Supplementary Note: Side-chain replacements in a helical minibinder against a bacterial DNA methylase

A phenylalanine on a surface helix is the most distinctive feature of this binding site. Two glutamates come directly before it in the chain, and an isoleucine and a glycine follow a few residues later, so greasy and acidic surface lie side by side. The protein is a bacterial DNA methylase, and the sequence shown may be only one domain of it.

Target sequence: MPRRKIIPYNPALKELARKLRNNATKAERVLWHSLSGKQCFGYDFHRQKPIGNYIVDFFCQELMLAIEVDGVSHNQESVQIKDRQKEEFLNSIGIDVLRFQDSDIYPENRDALRAIEEYVIEFEKINKIDTPPTPSQEGTINFSAKSSNHIKK

The binder is an 89-residue minibinder that meets the target mainly through two helices.

Starting binder sequence: MSSEEALIEFAERRMERDLEAAERLLSEGEYELLEKLINKSNKRILRFLKFFPGEELEEKRRAVAKVFAATFGALKSVLEEVRREAASQ

Backbone model:
Amino acid sequence: MPRRKIIPYNPALKELARKLRNNATKAERVLWHSLSGKQCFGYDFHRQKPIGNYIVDFFCQELMLAIEVDGVSHNQESVQIKDRQKEEFLNSIGIDVLRFQDSDIYPENRDALRAIEEYVIEFEKINKIDTPPTPSQEGTINFSAKSSNHIKK
Amino acid sequence: MSSEEALIEFAERRMERDLEAAERLLSEGEYELLEKLINKSNKRILRFLKFFPGEELEEKRRAVAKVFAATFGALKSVLEEVRREAASQ
Repeated sequence: MPRRKIIPYNPALKELARKLRNNATKAERVLWHSLSGKQCFGYDFHRQKPIGNYIVDFFCQELMLAIEVDGVSHNQESVQIKDRQKEEFLNSIGIDVLRFQDSDIYPENRDALRAIEEYVIEFEKINKIDTPPTPSQEGTINFSAKSSNHIKK
Repeated sequence: MSSEEALIEFAERRMERDLEAAERLLSEGEYELLEKLINKSNKRILRFLKFFPGEELEEKRRAVAKVFAATFGALKSVLEEVRREAASQ
């Protein structure tokens, strides 16, 4: 069975990644509910994914997209420097980063989902990719119907 | 293959895909998408060259990455000229 190439990571991060998956924040749980099971236009997201010496909150290799959810301490300079260093590394190996605050995700805030949707639409236009056929958009209520269907020219 | 070598290959594949997409977008007149792609691709190439310095990146591979950066720069200059001419219609 063919396998997707694995992006190398520090194996010491495996146990920490498992711990983070088991202790997800509320924002991470809410966003995961929308991303899991290929609900985002059929793209396969993984949570707490080790890449190099970092763990990203959510990652889709087909999109080459990492999603980061910032905590309340994001205003501190030391946290901002580390976040920039992480993003620069991910960019250096071809990975784009979307960053959200908890308030972009809950309660009842769809700003993060809209930004992810916009990224996917742009990615597909740039790379000339049509999203594989899925059940009607009525079966995928987390993302807008206009963004994923082949009815759009 | 070392872990570093595999990371370099992921970056190099992205550069190749980005160039193919950029040439297609230019030919299709997708200038807004092309500008976004050029800016993102240049940023990624600069980060690549920073994170994989001299001895860890063979000089041949470094030279290829610099050619990608120069090509995106030339595409940007062409794009700017095409948009200037279109605006004067």

The complexes are computed models, and whether a replacement strengthens, weakens or preserves binding was likewise judged by computation, not by experiment. Whether any of these designs binds in reality is unknown.

In the starting model, binder helix 1 places L7 against target P8, F89 and I93, with F10 on I7 nearby. Binder R14 pairs with target D96 and hydrogen-bonds to the backbone of G94. Further along, R24 and E28 meet the target's K125 to K128 stretch. Binder helix 2 runs from L33 and L37, at target I126, past K36 and K40, at E122, to R44, R47 and F51, near D96, E88 and F89. Each trial below is compared with the best design so far, called the template.

Trial 1 combines L to F at position 7 with L to E at position 25. It seems that this pair, when placed in the template, is predicted to be strongly unfavorable to binding, and the template stays as it was. In the template, L7 fills the space between target P8, F89 and I93, while L25 rests on I126. The variant yields no dependable placement, so its contacts cannot be compared. A plausible reason is that E25 sets a charge against greasy I126, while F7 is bulkier than the leucine it replaces.

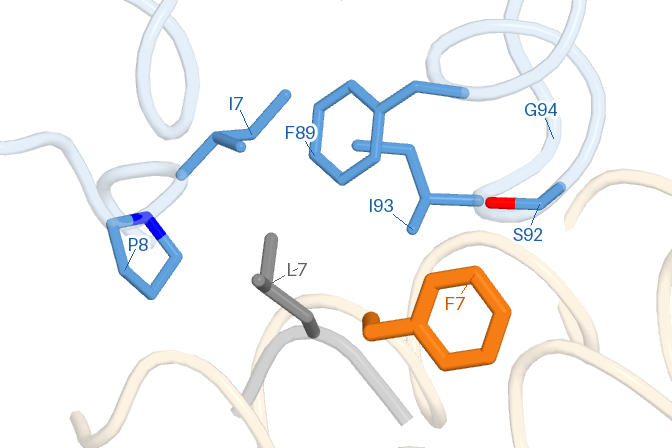
L to F at position 7, laid onto the earlier design's pose, with the old side chain gray, the new one orange and target residues I7, P8, F89, S92, I93 and G94 blue. Here and below, any dashes link polar atoms that lie close in one sampled model; the discussion ignores those that don't recur across predictions.

Trial 2 combines R to I at position 14 with L to E at position 37. Introduced into the template, the pair produces a large predicted loss in binding, and neither replacement is kept. R14 had a salt bridge with target D96 and a hydrogen bond to the backbone of G94; L37 had a greasy contact with I126. Again the model finds no reliable pose. Isoleucine can offer neither of R14's polar contacts, and E37 would bring charge to a nonpolar spot, which probably explains the result, though the two effects cannot be separated.

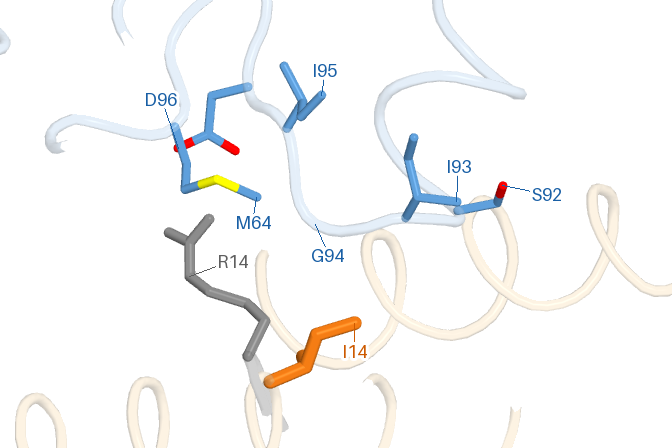
R to I at position 14, laid onto the earlier design's pose, with target residues M64, S92, I93, G94, I95 and D96.

Trial 3 combines L to K at position 7 with L to Y at position 33. With these replacements, the binder may well bind the target far less avidly, according to the prediction, and the template is unchanged. L7 sits among P8, F89 and I93, and L33 lies against target K125 and I126. No trustworthy pose emerges for the variant. A charged lysine is likely a poor substitute in the greasy setting of position 7; the contribution of Y33 is unresolved.

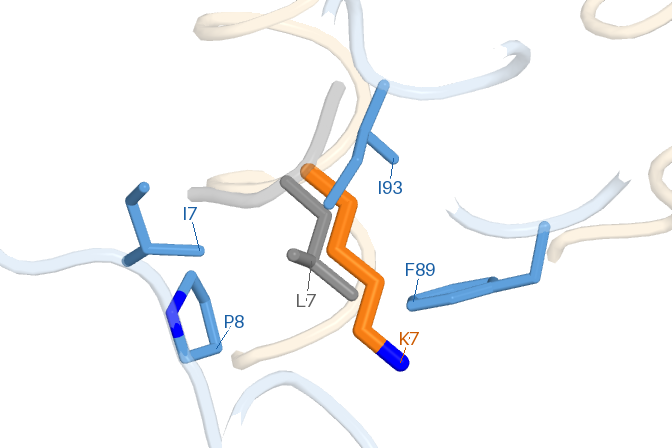
L to K at position 7, with target residues I7, P8, F89 and I93.

Trial 4 combines R to E at position 13 with K to R at position 40. One would expect this variant, compared with the template, to bind the target more tightly, by a plain margin in the prediction; both replacements are carried forward. R13 had lain against target K5, positive beside positive. E13 still touches K5 but now with opposite charge, which may account for part of the gain. R40 keeps the salt bridge that K40 made with target E122. Elsewhere, binder F10 gains I93 and I95, while L25 loses I126.

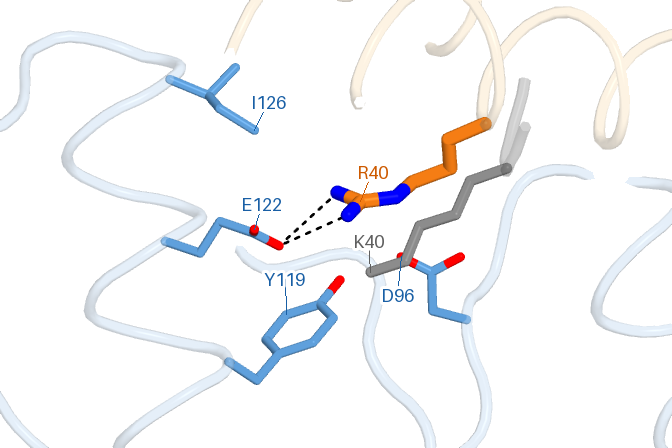
K to R at position 40, with target residues D96, Y119, E122 and I126.

Trial 5 combines F to P at position 52 with P to S at position 53, both in the loop after helix 2. It seems that the pair, when placed in the template, is predicted to be unfavorable to binding, and it is not kept. F52 had touched target I93 and P53 had touched F89; neither P52 nor S53 holds a lasting contact. The loss of nonpolar surface beside two greasy target residues is a likely reason.

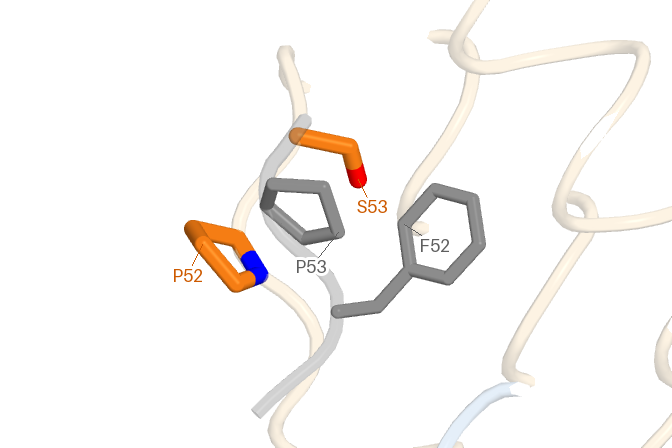
F to P at position 52 and P to S at position 53, with the old binder laid onto the new pose; no target residue is close enough to be drawn.

Trial 6 combines L to V at position 7 with F to K at position 10. Introduced into the template, the pair produces a large predicted loss in binding, and the template stands. V7 retains P8 and I93 but gives up F89. F10 had covered target I7, Q61, M64, I93 and I95, whereas K10 only grazes K5 and Q61. Exchanging a broad aromatic for a positive charge near K5 probably hurts, although V7 may contribute too.

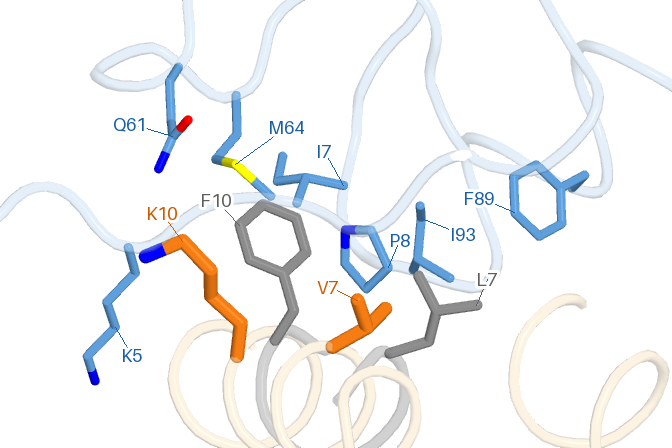
F to K at position 10 and L to V at position 7, with target residues K5, I7, P8, Q61, M64, F89 and I93.

Trial 7 combines R to Q at position 14 with R to K at position 44. With both, the binder may well bind the target less avidly, by a plain predicted margin, and neither is kept. Q14 still rests on M64 and G94 but loses the salt bridge with target D96 and the hydrogen bond to the backbone of G94. K44 keeps its own salt bridge with D96 and adds contacts with N91 and G94. The uncharged Q14 is therefore the likelier source of the loss, though this trial does not isolate it.

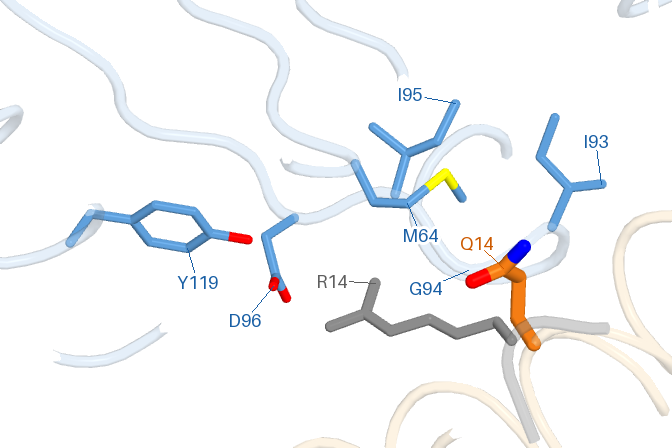
R to Q at position 14, with target residues M64, I93, G94, I95, D96 and Y119.

Trial 8 combines L to A at position 7 with F to Y at position 51. One would expect this variant, compared with the template, to bind the target much more weakly, as computed, and the template remains. A7 loses F89 and keeps only slight contact with P8 and I93. Y51 moves from target E88 to F89 and S92, so it still has partners. The small alanine probably leaves greasy surface uncovered, but Y51 cannot be cleared of blame.

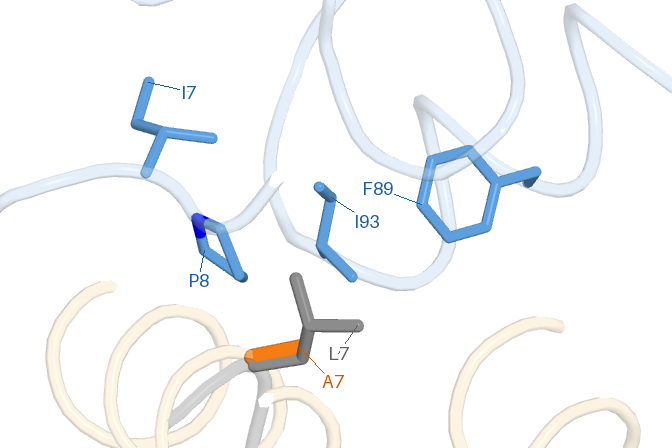
L to A at position 7, with target residues I7, P8, F89 and I93.

Trial 9 combines A to H at position 6, R to T at position 24 and F to L at position 48. It seems that this trio, when placed in the template, is predicted to be strongly unfavorable to binding, and none of it is retained. H6 still meets target P8, and L48 touches S92 as lightly as F48 did. The clearest local change is at position 24: R24 hydrogen-bonded to the backbone of I126 and lay along N127 and K128, while T24 merely brushes K128. The shorter side chain may be the main cost.

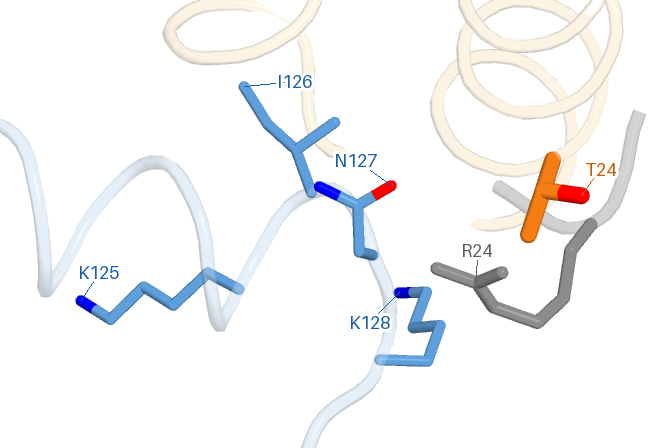
R to T at position 24, with target residues K125, I126, N127 and K128.

Trial 10 combines S to W at position 3 with E to Q at position 28. Introduced into the template, the pair produces a large predicted loss in binding, and the template is unchanged. W3, despite its size, makes only faint contact with P8 and N53. E28 had a salt bridge with target K128; Q28, lacking the charge, rests on I129 instead. The lost charge pairing is a reasonable partial explanation.

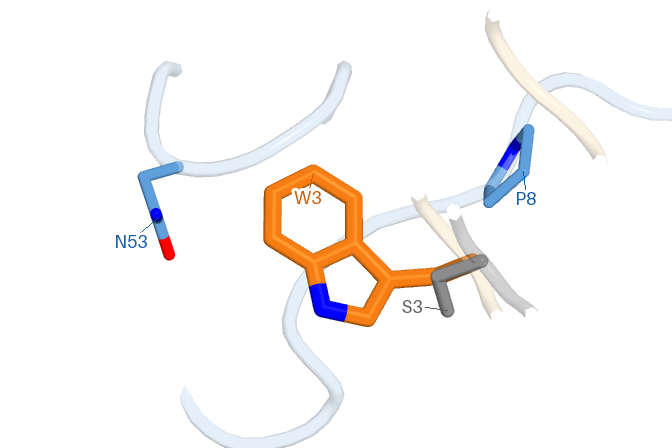
S to W at position 3, with target residues P8 and N53.

Trial 11 combines A to G at position 11 with R to K at position 44. With both, the binder may well bind the target more avidly, by a plain predicted margin, and both enter the template. G11 has only light contact with S92, I93 and G94, where A11 had rested on I93. K44 preserves the salt bridge with target D96 and also reaches N91 and G94. Keeping the positive charge beside D96 fits the result, but the gain cannot be assigned to either replacement.

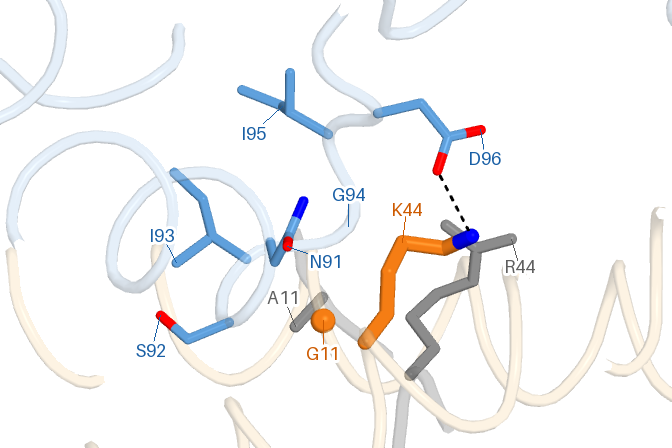
R to K at position 44 and A to G at position 11, with target residues N91, S92, I93, G94, I95 and D96.

Trial 12 combines F to Y at position 10 with F to Q at position 48. One would expect this variant, compared with the template, to bind the target more weakly, by a plain computed margin, and it is set aside. Y10 gains a hydrogen bond to the backbone of target K5 and a contact with M64, but loses I6 and I93. Q48 stays on S92, as F48 did. The added polarity at position 10 may not repay the greasy contacts given up.

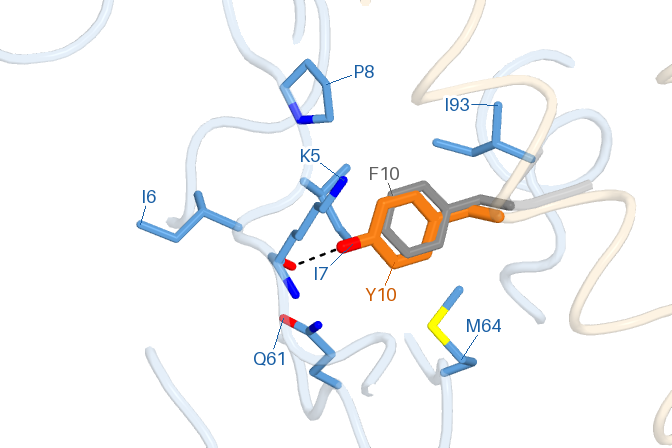
F to Y at position 10, with target residues K5, I6, I7, P8, Q61, M64 and I93.

Trial 13 combines A to K at position 21 with K to E at position 44. It seems that the pair, when placed in the template, is predicted to be strongly unfavorable to binding, and the template stays. A21 had rested on target I126, and K44 had paired with D96. No dependable pose is found. E44 would set negative charge against negative D96, a likely source of trouble; K21 would also place a charge near I126.

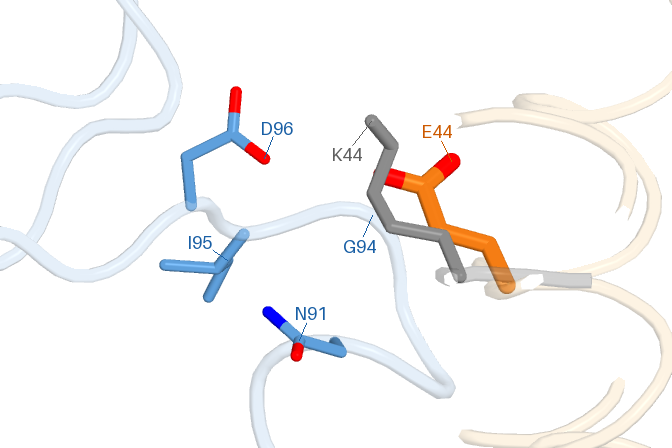
K to E at position 44, with target residues N91, G94, I95 and D96.

Trial 14 combines A to I at position 6, R to K at position 17 and F to V at position 51. Introduced into the template, the trio produces a plain predicted gain in binding, and all three are carried forward. I6 stays on P8 with more nonpolar surface, which may help. K17 has no lasting target contact, much as R17 had little. V51 keeps F89 and S92 and adds E88. Nearby, binder K43 now pairs with target E87, and K50 rests on E88. Which replacement matters most is unknown.

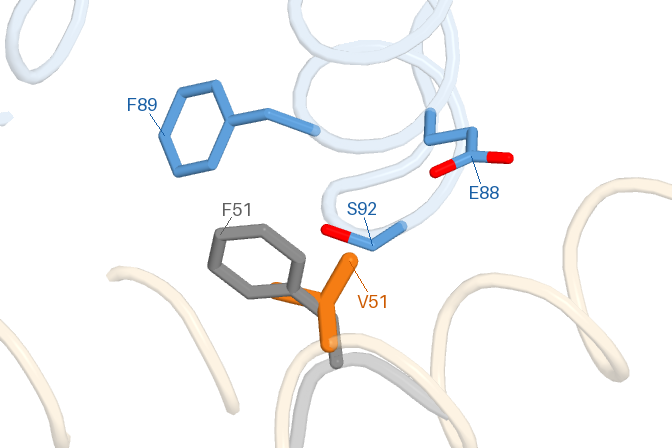
F to V at position 51, with target residues E88, F89 and S92.

Trial 15 combines A to S at position 21 with R to A at position 47. With both, the binder may well bind the target about as before, the prediction suggests, and the template is kept. S21 gains a hydrogen bond to the backbone of target I126. A47 loses R47's salt bridge with E87 and hydrogen bond to N91, yet still touches E88, N91 and S92. The polar gain and loss may roughly offset each other.

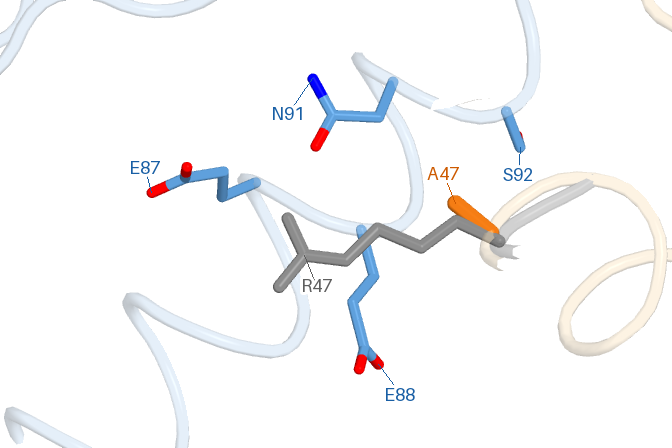
R to A at position 47, with target residues E87, E88, N91 and S92.

Trial 16 combines E to I at position 9, L to K at position 33 and K to R at position 50. One would expect this variant, compared with the template, to bind the target far more weakly, as modelled, and none of the three is adopted. E9 had a salt bridge with target K5, L33 lay on E122, K125 and I126, and K50 paired with E88. The variant has no reliable pose. I9 cannot pair with K5, and K33 brings positive charge near K125; either could contribute, whereas R50 at least preserves its charge.

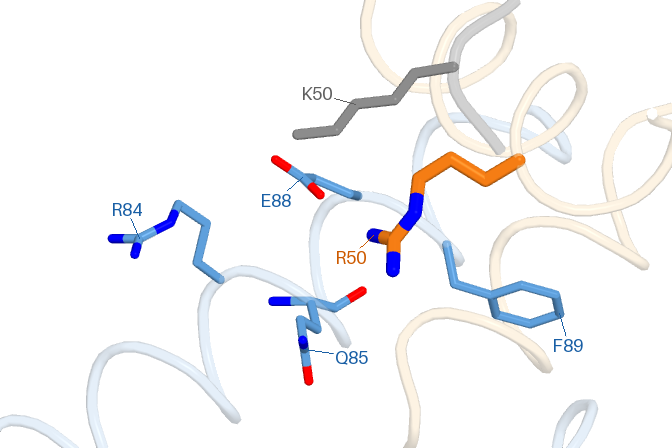
K to R at position 50, laid onto the earlier design's pose, with target residues R84, Q85, E88 and F89.

The best design is therefore the template set in trial 14. It carries I6, G11, E13, K17, R40, K44 and V51, and its predicted binding is much stronger than that of the starting binder.

Final binder sequence: MSSEEILIEFGEERMEKDLEAAERLLSEGEYELLEKLINRSNKKILRFLKVFPGEELEEKRRAVAKVFAATFGALKSVLEEVRREAASQ

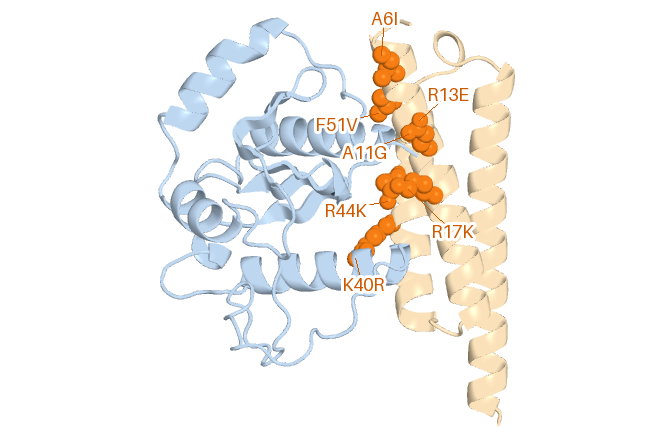
The whole final complex, with the target pale blue, the binder pale orange and the side chains that differ from the start shown as orange spheres.

Taken together, the predictions favor a binder that matches this target's alternation of greasy and charged surface. Around target P8, F89 and I93 they favor leucine at position 7: phenylalanine, lysine, valine and alanine all accompany large predicted losses, though always alongside another replacement. Position 10 appears to want phenylalanine over lysine or tyrosine, and position 6 accepts isoleucine. At target I126, leucines at positions 25, 33 and 37 are the safer choice; the charged or tyrosine variants tried there all fall in losing combinations.

Charge should complement the target. Acidic side chains at positions 9, 13 and 28 suit K5 and K128, and basic ones at positions 36, 40, 43, 44 and 50 suit E118, E122, E87, D96 and E88. At position 44, lysine is compatible with a predicted gain, while glutamate appears in a large loss. Arginine at position 14 seems worth keeping beside G94, since isoleucine and glutamine both coincide with losses, and R24 likewise seems preferable to threonine. Position 47 looks more forgiving, at least when serine is introduced at position 21. The main things to avoid are like charges facing each other, charges set against I126 or the F89 pocket, and the loss of nonpolar surface at positions 7, 10 and 52. Because the replacements were tested in combination, these remain computed tendencies, not proven rules.